Q: The target is a pentapeptide repeat-containing protein from Staphylococcus simiae: MAQKDLSLSVFTNDSYKRLKHHATNFRNSMYDDLEVIKSSFKNCNFNEGVFKNIKQVTQNKFSSCDCDDTIFDNVTFDNNMFKHINFQNTTFDDCTMTDDTLTKVNFNGTVIRHLNITNVTFKNVLFNNVDITNTLFDNVTFKNCTFSNVTINQSILSDKLVKALTKQGVLITNTANQ

The starting antibody Fv, numbered sequentially along each chain, is: VH: QVQLQESGPGLVKPSETLSLTCTVSGGSRISRNSLWGWIRQPPGKGLEWIGSIYVGRGTYYNPSLKSRVTISVDTSKNQFSLKMNSMTAADTAVYYCARLYAVASMETESPIGKFFYYWGQGTLVTVSS VL: QSALTQPPSVSGAPGQRVAISCTGSSANIGAGYAVHWYQQLPRTAPKLLIYGNDKRASGVPDRFSGSQSGTSASLVITGLQPEDEADYFCQSYDGSLEALVFGTGTKVTVL

Co-folded model of the target and the binder:
Amino acid sequence: MAQKDLSLSVFTNDSYKRLKHHATNFRNSMYDDLEVIKSSFKNCNFNEGVFKNIKQVTQNKFSSCDCDDTIFDNVTFDNNMFKHINFQNTTFDDCTMTDDTLTKVNFNGTVIRHLNITNVTFKNVLFNNVDITNTLFDNVTFKNCTFSNVTINQSILSDKLVKALTKQGVLITNTANQ
Amino acid sequence: QVQLQESGPGLVKPSETLSLTCTVSGGSRISRNSLWGWIRQPPGKGLEWIGSIYVGRGTYYNPSLKSRVTISVDTSKNQFSLKMNSMTAADTAVYYCARLYAVASMETESPIGKFFYYWGQGTLVTVSS
Amino acid sequence: QSALTQPPSVSGAPGQRVAISCTGSSANIGAGYAVHWYQQLPRTAPKLLIYGNDKRASGVPDRFSGSQSGTSASLVITGLQPEDEADYFCQSYDGSLEALVFGTGTKVTVL
């Protein structure tokens, strides 16, 4: 079974619907001005990718994928399922997540700057060495998550969420009430 | 922003070996499955691909030059290098390093061409006695 | 003989349309290998303009367009501006030479 190789590629100005990728190699690729809708990605390698200006990542399923050393800049995620994803050393900048579900996801060494998170559930997620700034947490649920060396600064969280995360050892500074 | 910078001697004597290094900076790393290359341009003339290195996979050389060219990478220094033996006056040119990408579509699952996305500023190499 | 041939020069007045041909063969463009285009301003490195026959690189104005038909490709500049005065090169792959190949280059002069 040969691995499909789409590494070192530039994908731009396209709208993809109902794609099905299994074990596809996307390493070192660049993505610009795309829509990806109702698609399934299983066992795919997105490492060292750069996603810019992605207006719709909507109603997709991502399972057992690697996104190590990946940059997301101005990406809109809506109603996706992420299961068993590695986001090691990943950057999220100026992104939006709405109605997404993340299960058994690993955030290690991740930097999050200006991420609007609404109606998102994190279940069985590891947060390790994570730096979060200028981020909105609106109706966000953490179930059975682990936090180690996590900071949240200049962000908007409810008082209830601040208390819950502080109890888990998260350092939270300079917050605003929602 | 990704930056590439060539370094090496600007003058090489005939029959000697040229050695150039490209240093990559600006948040980009030379990592497994990345593709990097060298191009040259004689003064007032066109561009010639010298060769490329697909990190972790292999090297690809212009057949017209392959007998005297070696491209290598040092990931710990975030650099890749060009060595070209037996230099002559015809090898006088501006030498560029670059990062390559392929054209692809997620629907077709195959790339159909490679191109040079990021370029260094170039360094003039003169071959003269 | 060069694998990809371009006219040595073209010229136009500001606001006009110019076209640059890239003539190849069955070993390169005619075999389905994509054509890419670079702009080289005086004494600078080349800059990617068009890739994959017709896709503009980031930041490239839409007055630049590319196309491919048969064994040839074309770069078109509409609304010509003084800053477009530069050398332009096409590039593809040649299966017969087993090499990435550049066109002969075209100098665009803005009158």

A: All structures and binding effects discussed here are computed, not measured.

Q: If the starting design acquires heavy-chain Asn33 to Asp and Leu100 to Ile, which way does predicted binding move?

A: Upward, and this mutant becomes the parent for further edits. Asn33 only grazes the target, whereas Asp33 forms a salt bridge with target Arg27 and a backbone hydrogen bond to target Asn28. Position 100 goes from no steady contact to brushing target Leu8. The charge pair is a plausible cause, but this mutant cannot separate the edits.

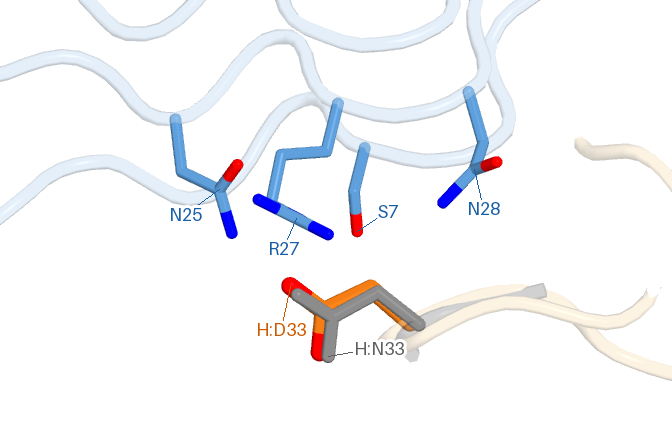
Heavy-chain Asn33 to Asp, with the old side chain gray, the new one orange, and target Ser7, Asn25, Arg27 and Asn28 blue. Each close-up shows one of several predicted models, with close polar atoms joined by dashes; a bond that most other predictions lack is treated as absent in the text.

Q: Would changing heavy-chain Asp33 back to Asn hurt the binder's grip?

A: Yes, predicted binding weakens, so Asp33 stays. Asn still rests against target Arg27 but loses the salt bridge. With Ile100 unchanged, this suggests that the negative charge itself matters.

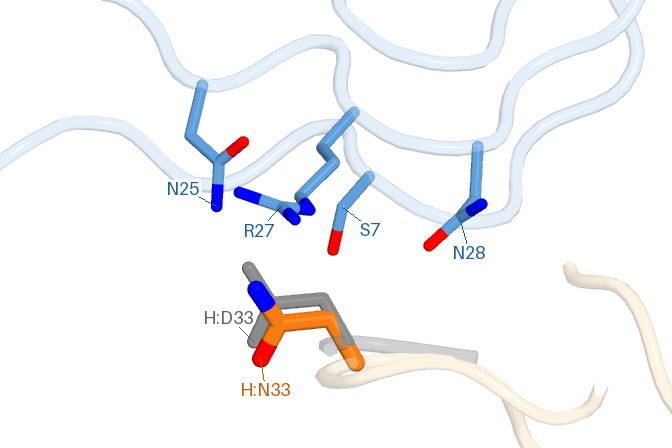
Heavy-chain Asp33 to Asn, beside target Ser7, Asn25, Arg27 and Asn28.

Q: If we change heavy-chain Ser31 to Asn, do we lose affinity?

A: No, predicted affinity is kept, but without a gain the parent stands. In CDR-H1, Ser31 hydrogen-bonds to target Asn28 and Glu48. Asn gives up the first bond and leans against Glu48 while keeping the second, apparently an even trade.

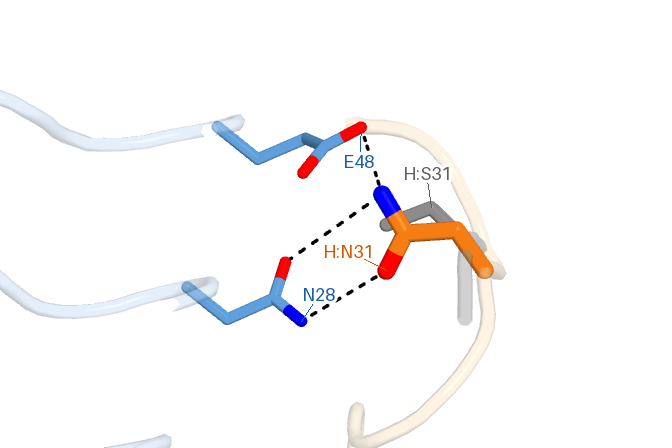
Heavy-chain Ser31 to Asn, with target Asn28 and Glu48.

Q: Evaluate heavy-chain Arg32 to Ser: better binder, worse binder, or equivalent?

A: Equivalent in the predictions, so the parent keeps Arg32. Ser loses the packing against target Arg27 but retains the backbone hydrogen bonds to target Arg27 and Asn28, which need no long side chain.

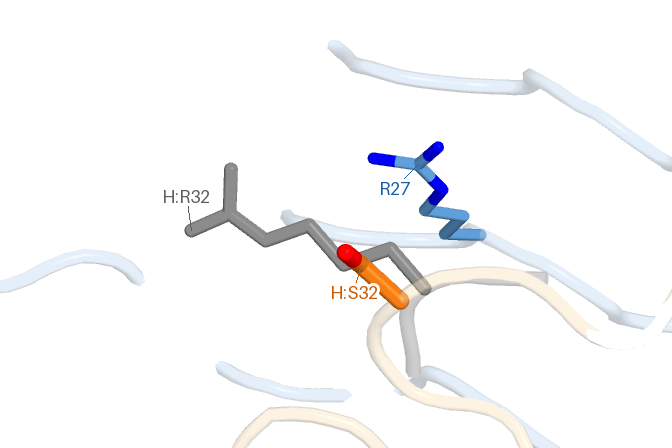
Heavy-chain Arg32 to Ser, with target Arg27.

Q: Is the heavy-chain Tyr101 to Ile mutant expected to keep, gain or lose binding?

A: It is expected to lose a great deal, and is dropped. Tyr101, in CDR-H3, covers target Leu8, Val10 and Met30. With Ile, no reliable bound arrangement emerges, so there are no new contacts to compare. A smaller, branched side chain probably cannot replace the broad ring on this hydrophobic patch.

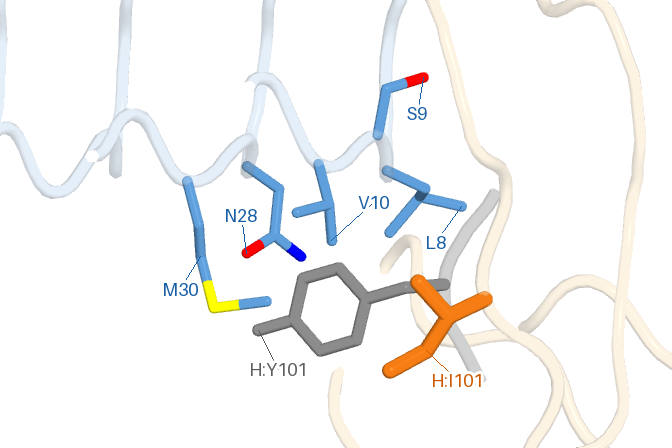
Heavy-chain Tyr101 to Ile, with target Leu8, Ser9, Val10, Asn28 and Met30.

Q: True or false: compared with the parent, heavy-chain Arg32 to His changes binding very little.

A: True, as modelled, and the parent is unchanged. His keeps the backbone hydrogen bond to target Asn28 and loses the contacts with target Arg27. As with Ser32, heavy-chain Tyr117 picks up target Val10. Position 32 seems tolerant.

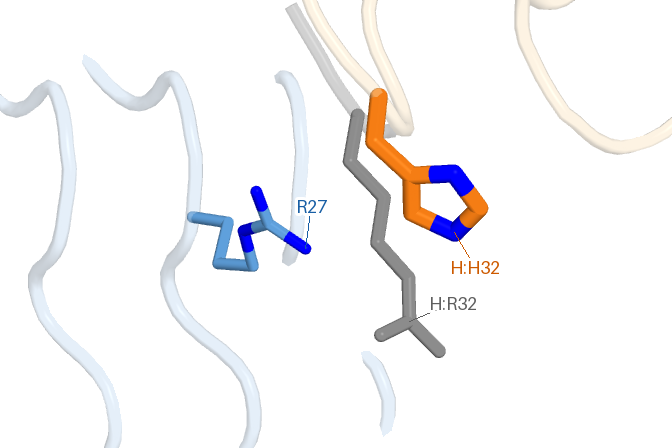
Heavy-chain Arg32 to His, with target Arg27.

Q: Suppose the parent acquires heavy-chain Thr108 to Ser. Where does binding go?

A: Upward, by prediction, making this the new parent. Either residue at this CDR-H3 position only skims target Lys4 and Leu6, and heavy-chain Met106 loses its contact with target Phe26. The contacts do not explain the gain.

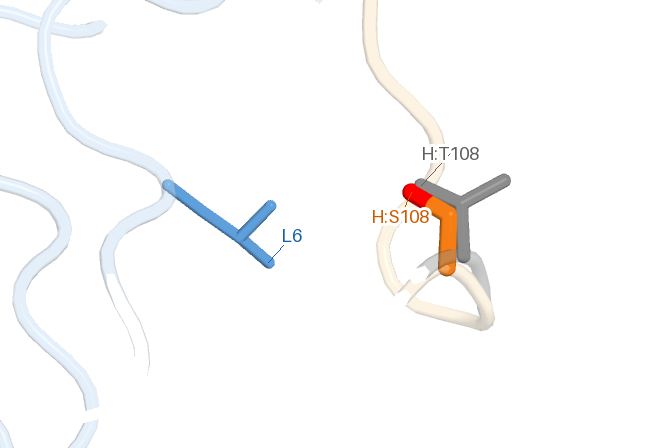
Heavy-chain Thr108 to Ser, with target Leu6.

Q: Would heavy-chain Ser31 to Trp together with Met106 to Trp loosen the grip?

A: Yes, modelled binding weakens, and neither is kept. Met106 sits among target Phe11, Tyr16, Leu19 and Tyr31, and Trp106 also reaches target Phe26, Val36 and Phe41. Trp31 trades a hydrogen bond to target Asn28 for contact with target Glu48 and Asp69.

Despite some other gains, hydrogen bonds from heavy-chain Tyr54 to target Ser7 and from heavy-chain Ala102 to target Val10 disappear. The added bulk may shift the loops, though neither edit can be blamed alone.

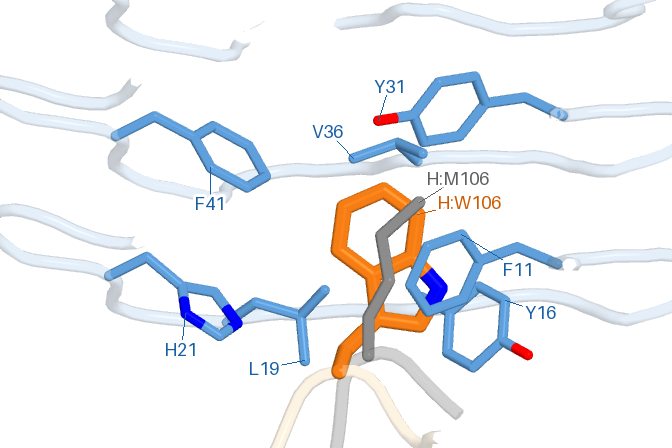
Heavy-chain Met106 to Trp, with target Phe11, Tyr16, Leu19, His21, Tyr31, Val36 and Phe41.

Q: Does heavy-chain Ala102 to Arg cost us affinity?

A: No, predicted affinity rises, and Arg102 joins the parent. Ala102, in CDR-H3, pairs backbone to backbone with target Leu8 and Val10. Arg keeps the Leu8 bond, lies against that residue, hydrogen-bonds to target Ser7 and forms a salt bridge with target Asp5. These contacts appear to outweigh the losses, which include the Val10 bond and the links from heavy-chain Tyr54 and Arg57 to target Ser7 and Asp5.

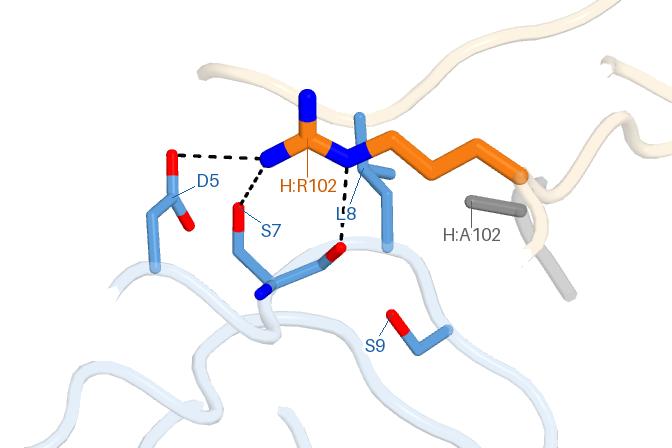
Heavy-chain Ala102 to Arg, with target Asp5, Ser7, Leu8 and Ser9.

Q: How does heavy-chain Gly27 to Leu rate: better, worse or equivalent?

A: Equivalent, as computed, so Gly27 remains. Leu turns a glancing contact between CDR-H1 and target Ile71 into firmer packing, while light-chain Ala57 loses a backbone hydrogen bond to target Asn13. The changes may offset each other.

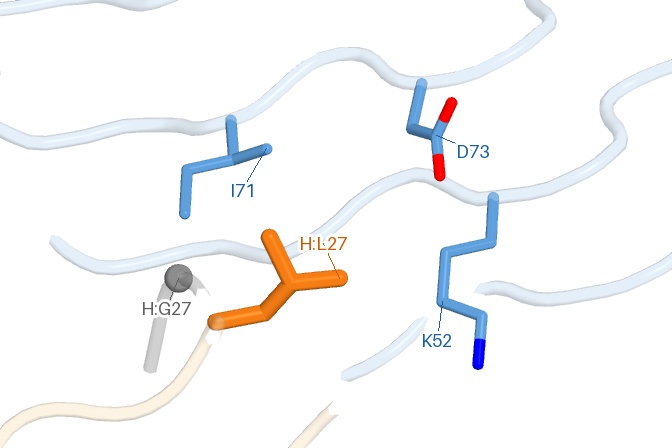
Heavy-chain Gly27 to Leu, with target Lys52, Ile71 and Asp73.

Q: Should we expect heavy-chain Ser28 to Asn plus Ser105 to Trp to keep, gain or lose binding?

A: A gain is expected, and both edits carry forward. Before and after, position 28 only brushes the area around target Ile71, and position 105 only grazes target Lys4, Leu6 and Phe11. Elsewhere, light-chain Lys55 gains a salt bridge with target Asp14. Heavy-chain Met106 swaps its hydrogen bond to target His21 for packing and loses target Tyr31. The benefit may be indirect, and cannot be assigned to either edit.

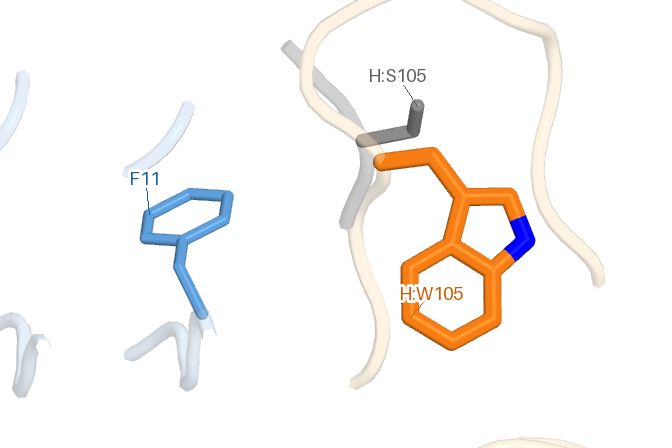
Heavy-chain Ser105 to Trp, with target Phe11.

Q: True or false: heavy-chain Tyr101 to Glu makes little difference to binding.

A: False; predicted binding deteriorates sharply, and Tyr101 stays. Glu still touches target Leu8, Val10 and Met30, and even hydrogen-bonds to the backbone of target Ser9. Burying a charge there is probably costly, and since nonpolar Ile also fares badly, the patch seems to favor an aromatic ring.

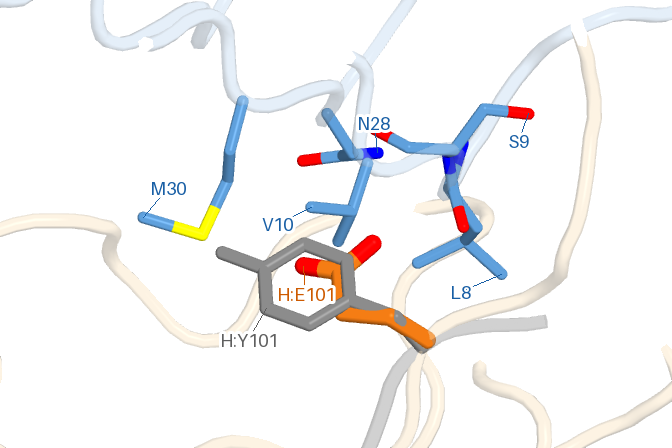
Heavy-chain Tyr101 to Glu, with target Leu8, Ser9, Val10, Asn28 and Met30.

Q: If the parent takes on heavy-chain Ser34 to Thr, which direction does binding move?

A: Downward in the predictions, so Ser34 is retained. Ser lightly touches target Leu8 and Asn28, whereas Thr presses against Asn28. Heavy-chain Ser31 switches its hydrogen bond from target Asn28 to Glu48, and heavy-chain Arg32 loses its backbone bond to target Arg27. The extra methyl group may crowd this CDR-H1 network.

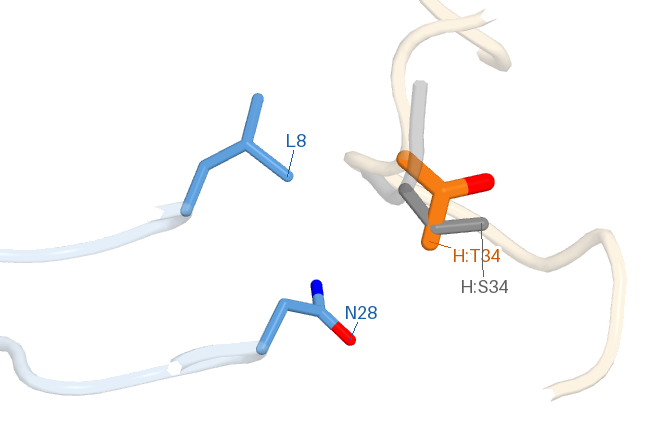
Heavy-chain Ser34 to Thr, with target Leu8 and Asn28.

Q: Would heavy-chain Ala104 to Gln weaken the hold on the target?

A: Yes, greatly, according to the predictions, and it is discarded. Ala104 sits just within reach of target Leu6, Ser9 and Phe11. Gln meets Leu6 and hydrogen-bonds to the backbone of target Asp5, but heavy-chain Tyr101 and Met106 lose contact with target Ser9 and His21, respectively. CDR-H3 may need a small residue here to seat properly.

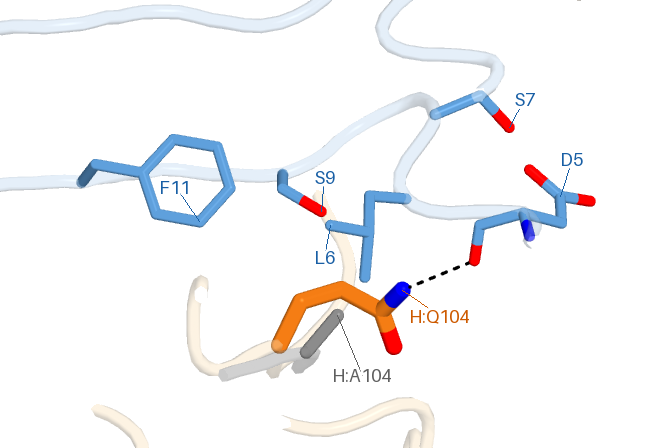
Heavy-chain Ala104 to Gln, with target Asp5, Leu6, Ser7, Ser9 and Phe11.

Q: If we combine heavy-chain Tyr54 to Gln with Trp105 to Ser, does affinity fall?

A: No, computed affinity holds, and the parent stands. In CDR-H2, Gln54 gives up most of the tyrosine's contact with target Leu8, while Ser105 touches the target as lightly as Trp. The light-chain Lys55 salt bridge goes, but heavy-chain Asn28 and Ala104 settle against target Ile71 and Phe11, respectively. Neither ring looks essential, though the edits could mask each other.

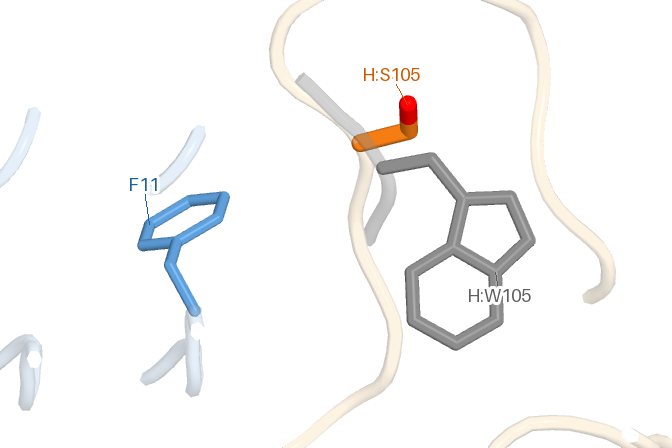
Heavy-chain Trp105 to Ser, with target Phe11.

Q: Evaluate heavy-chain Ser31 to Tyr with light-chain Tyr51 to Leu: better, worse or equivalent?

A: Equivalent by prediction, so neither is adopted. Heavy-chain Tyr31 loses the hydrogen bond to target Asn28 and lies against target Glu48 and Asp69. In the light-chain framework, Leu51 still meets target Val10 but loses the tyrosine's hydrogen bonds to target Val10 and Thr12. New bonds from heavy-chain Arg102 to target Ser7 and Val10 may compensate.

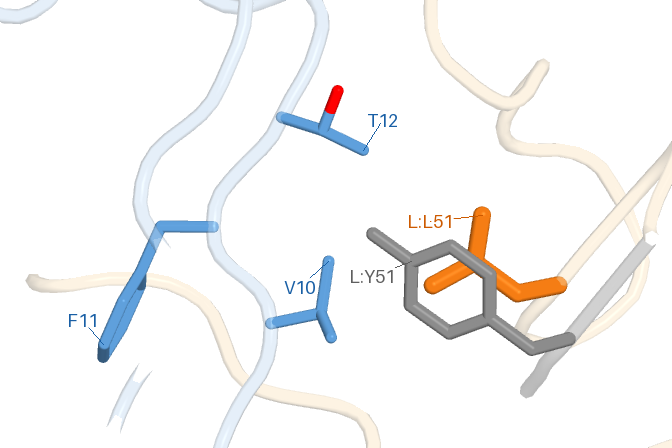
Light-chain Tyr51 to Leu, with target Val10, Phe11 and Thr12.

Q: Is heavy-chain Arg102 to Ser likely to keep, gain or lose binding?

A: A large loss is predicted, so Arg102 stays. Ser preserves the backbone pairing with target Leu8, but loses the packing there, the salt bridge with target Asp5 and the hydrogen bonds to the backbone of target Asp5 and Ser7. With Ala also inferior, arginine's reach and charge seem to be what counts.

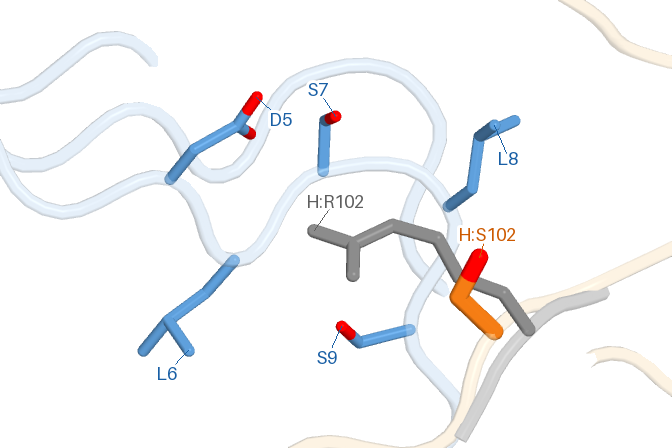
Heavy-chain Arg102 to Ser, with target Asp5, Leu6, Ser7, Leu8 and Ser9.

Q: Which design comes out best overall?

A: The one carrying heavy-chain Ser28 to Asn, Asn33 to Asp, Leu100 to Ile, Ala102 to Arg, Ser105 to Trp and Thr108 to Ser. It is predicted to bind far better than the start, with a confidently modelled interface.

Its sequence is: VH: QVQLQESGPGLVKPSETLSLTCTVSGGNRISRDSLWGWIRQPPGKGLEWIGSIYVGRGTYYNPSLKSRVTISVDTSKNQFSLKMNSMTAADTAVYYCARIYRVAWMESESPIGKFFYYWGQGTLVTVSS VL: QSALTQPPSVSGAPGQRVAISCTGSSANIGAGYAVHWYQQLPRTAPKLLIYGNDKRASGVPDRFSGSQSGTSASLVITGLQPEDEADYFCQSYDGSLEALVFGTGTKVTVL

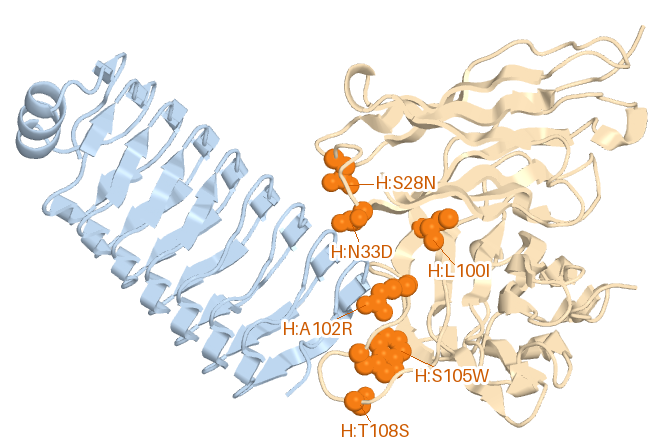
The whole final complex, with the target pale blue, the binder pale orange and side chains that differ from the start as orange spheres.

Q: What does this target want from a binder?

A: The predictions favor an interface centered on CDR-H3. On the heavy chain, that means an aromatic Tyr101 over target Leu8, Val10 and Met30, a long, positive Arg102 reaching target Asp5 and Ser7, and, in CDR-H1, a negative Asp33 facing target Arg27. Heavy-chain Met106 supplies hydrophobic contact around target Phe11, Tyr16 and Leu19, while the light chain adds polar contacts along target Thr12 to Asp14.

They also favor small residues at heavy-chain positions 34, 104 and 108, whereas heavy-chain 27, 31 and 32 accept some variety without improving. They argue against replacing the ring at 101, shortening Arg102, neutralizing Asp33, or adding bulk merely to touch more of the target.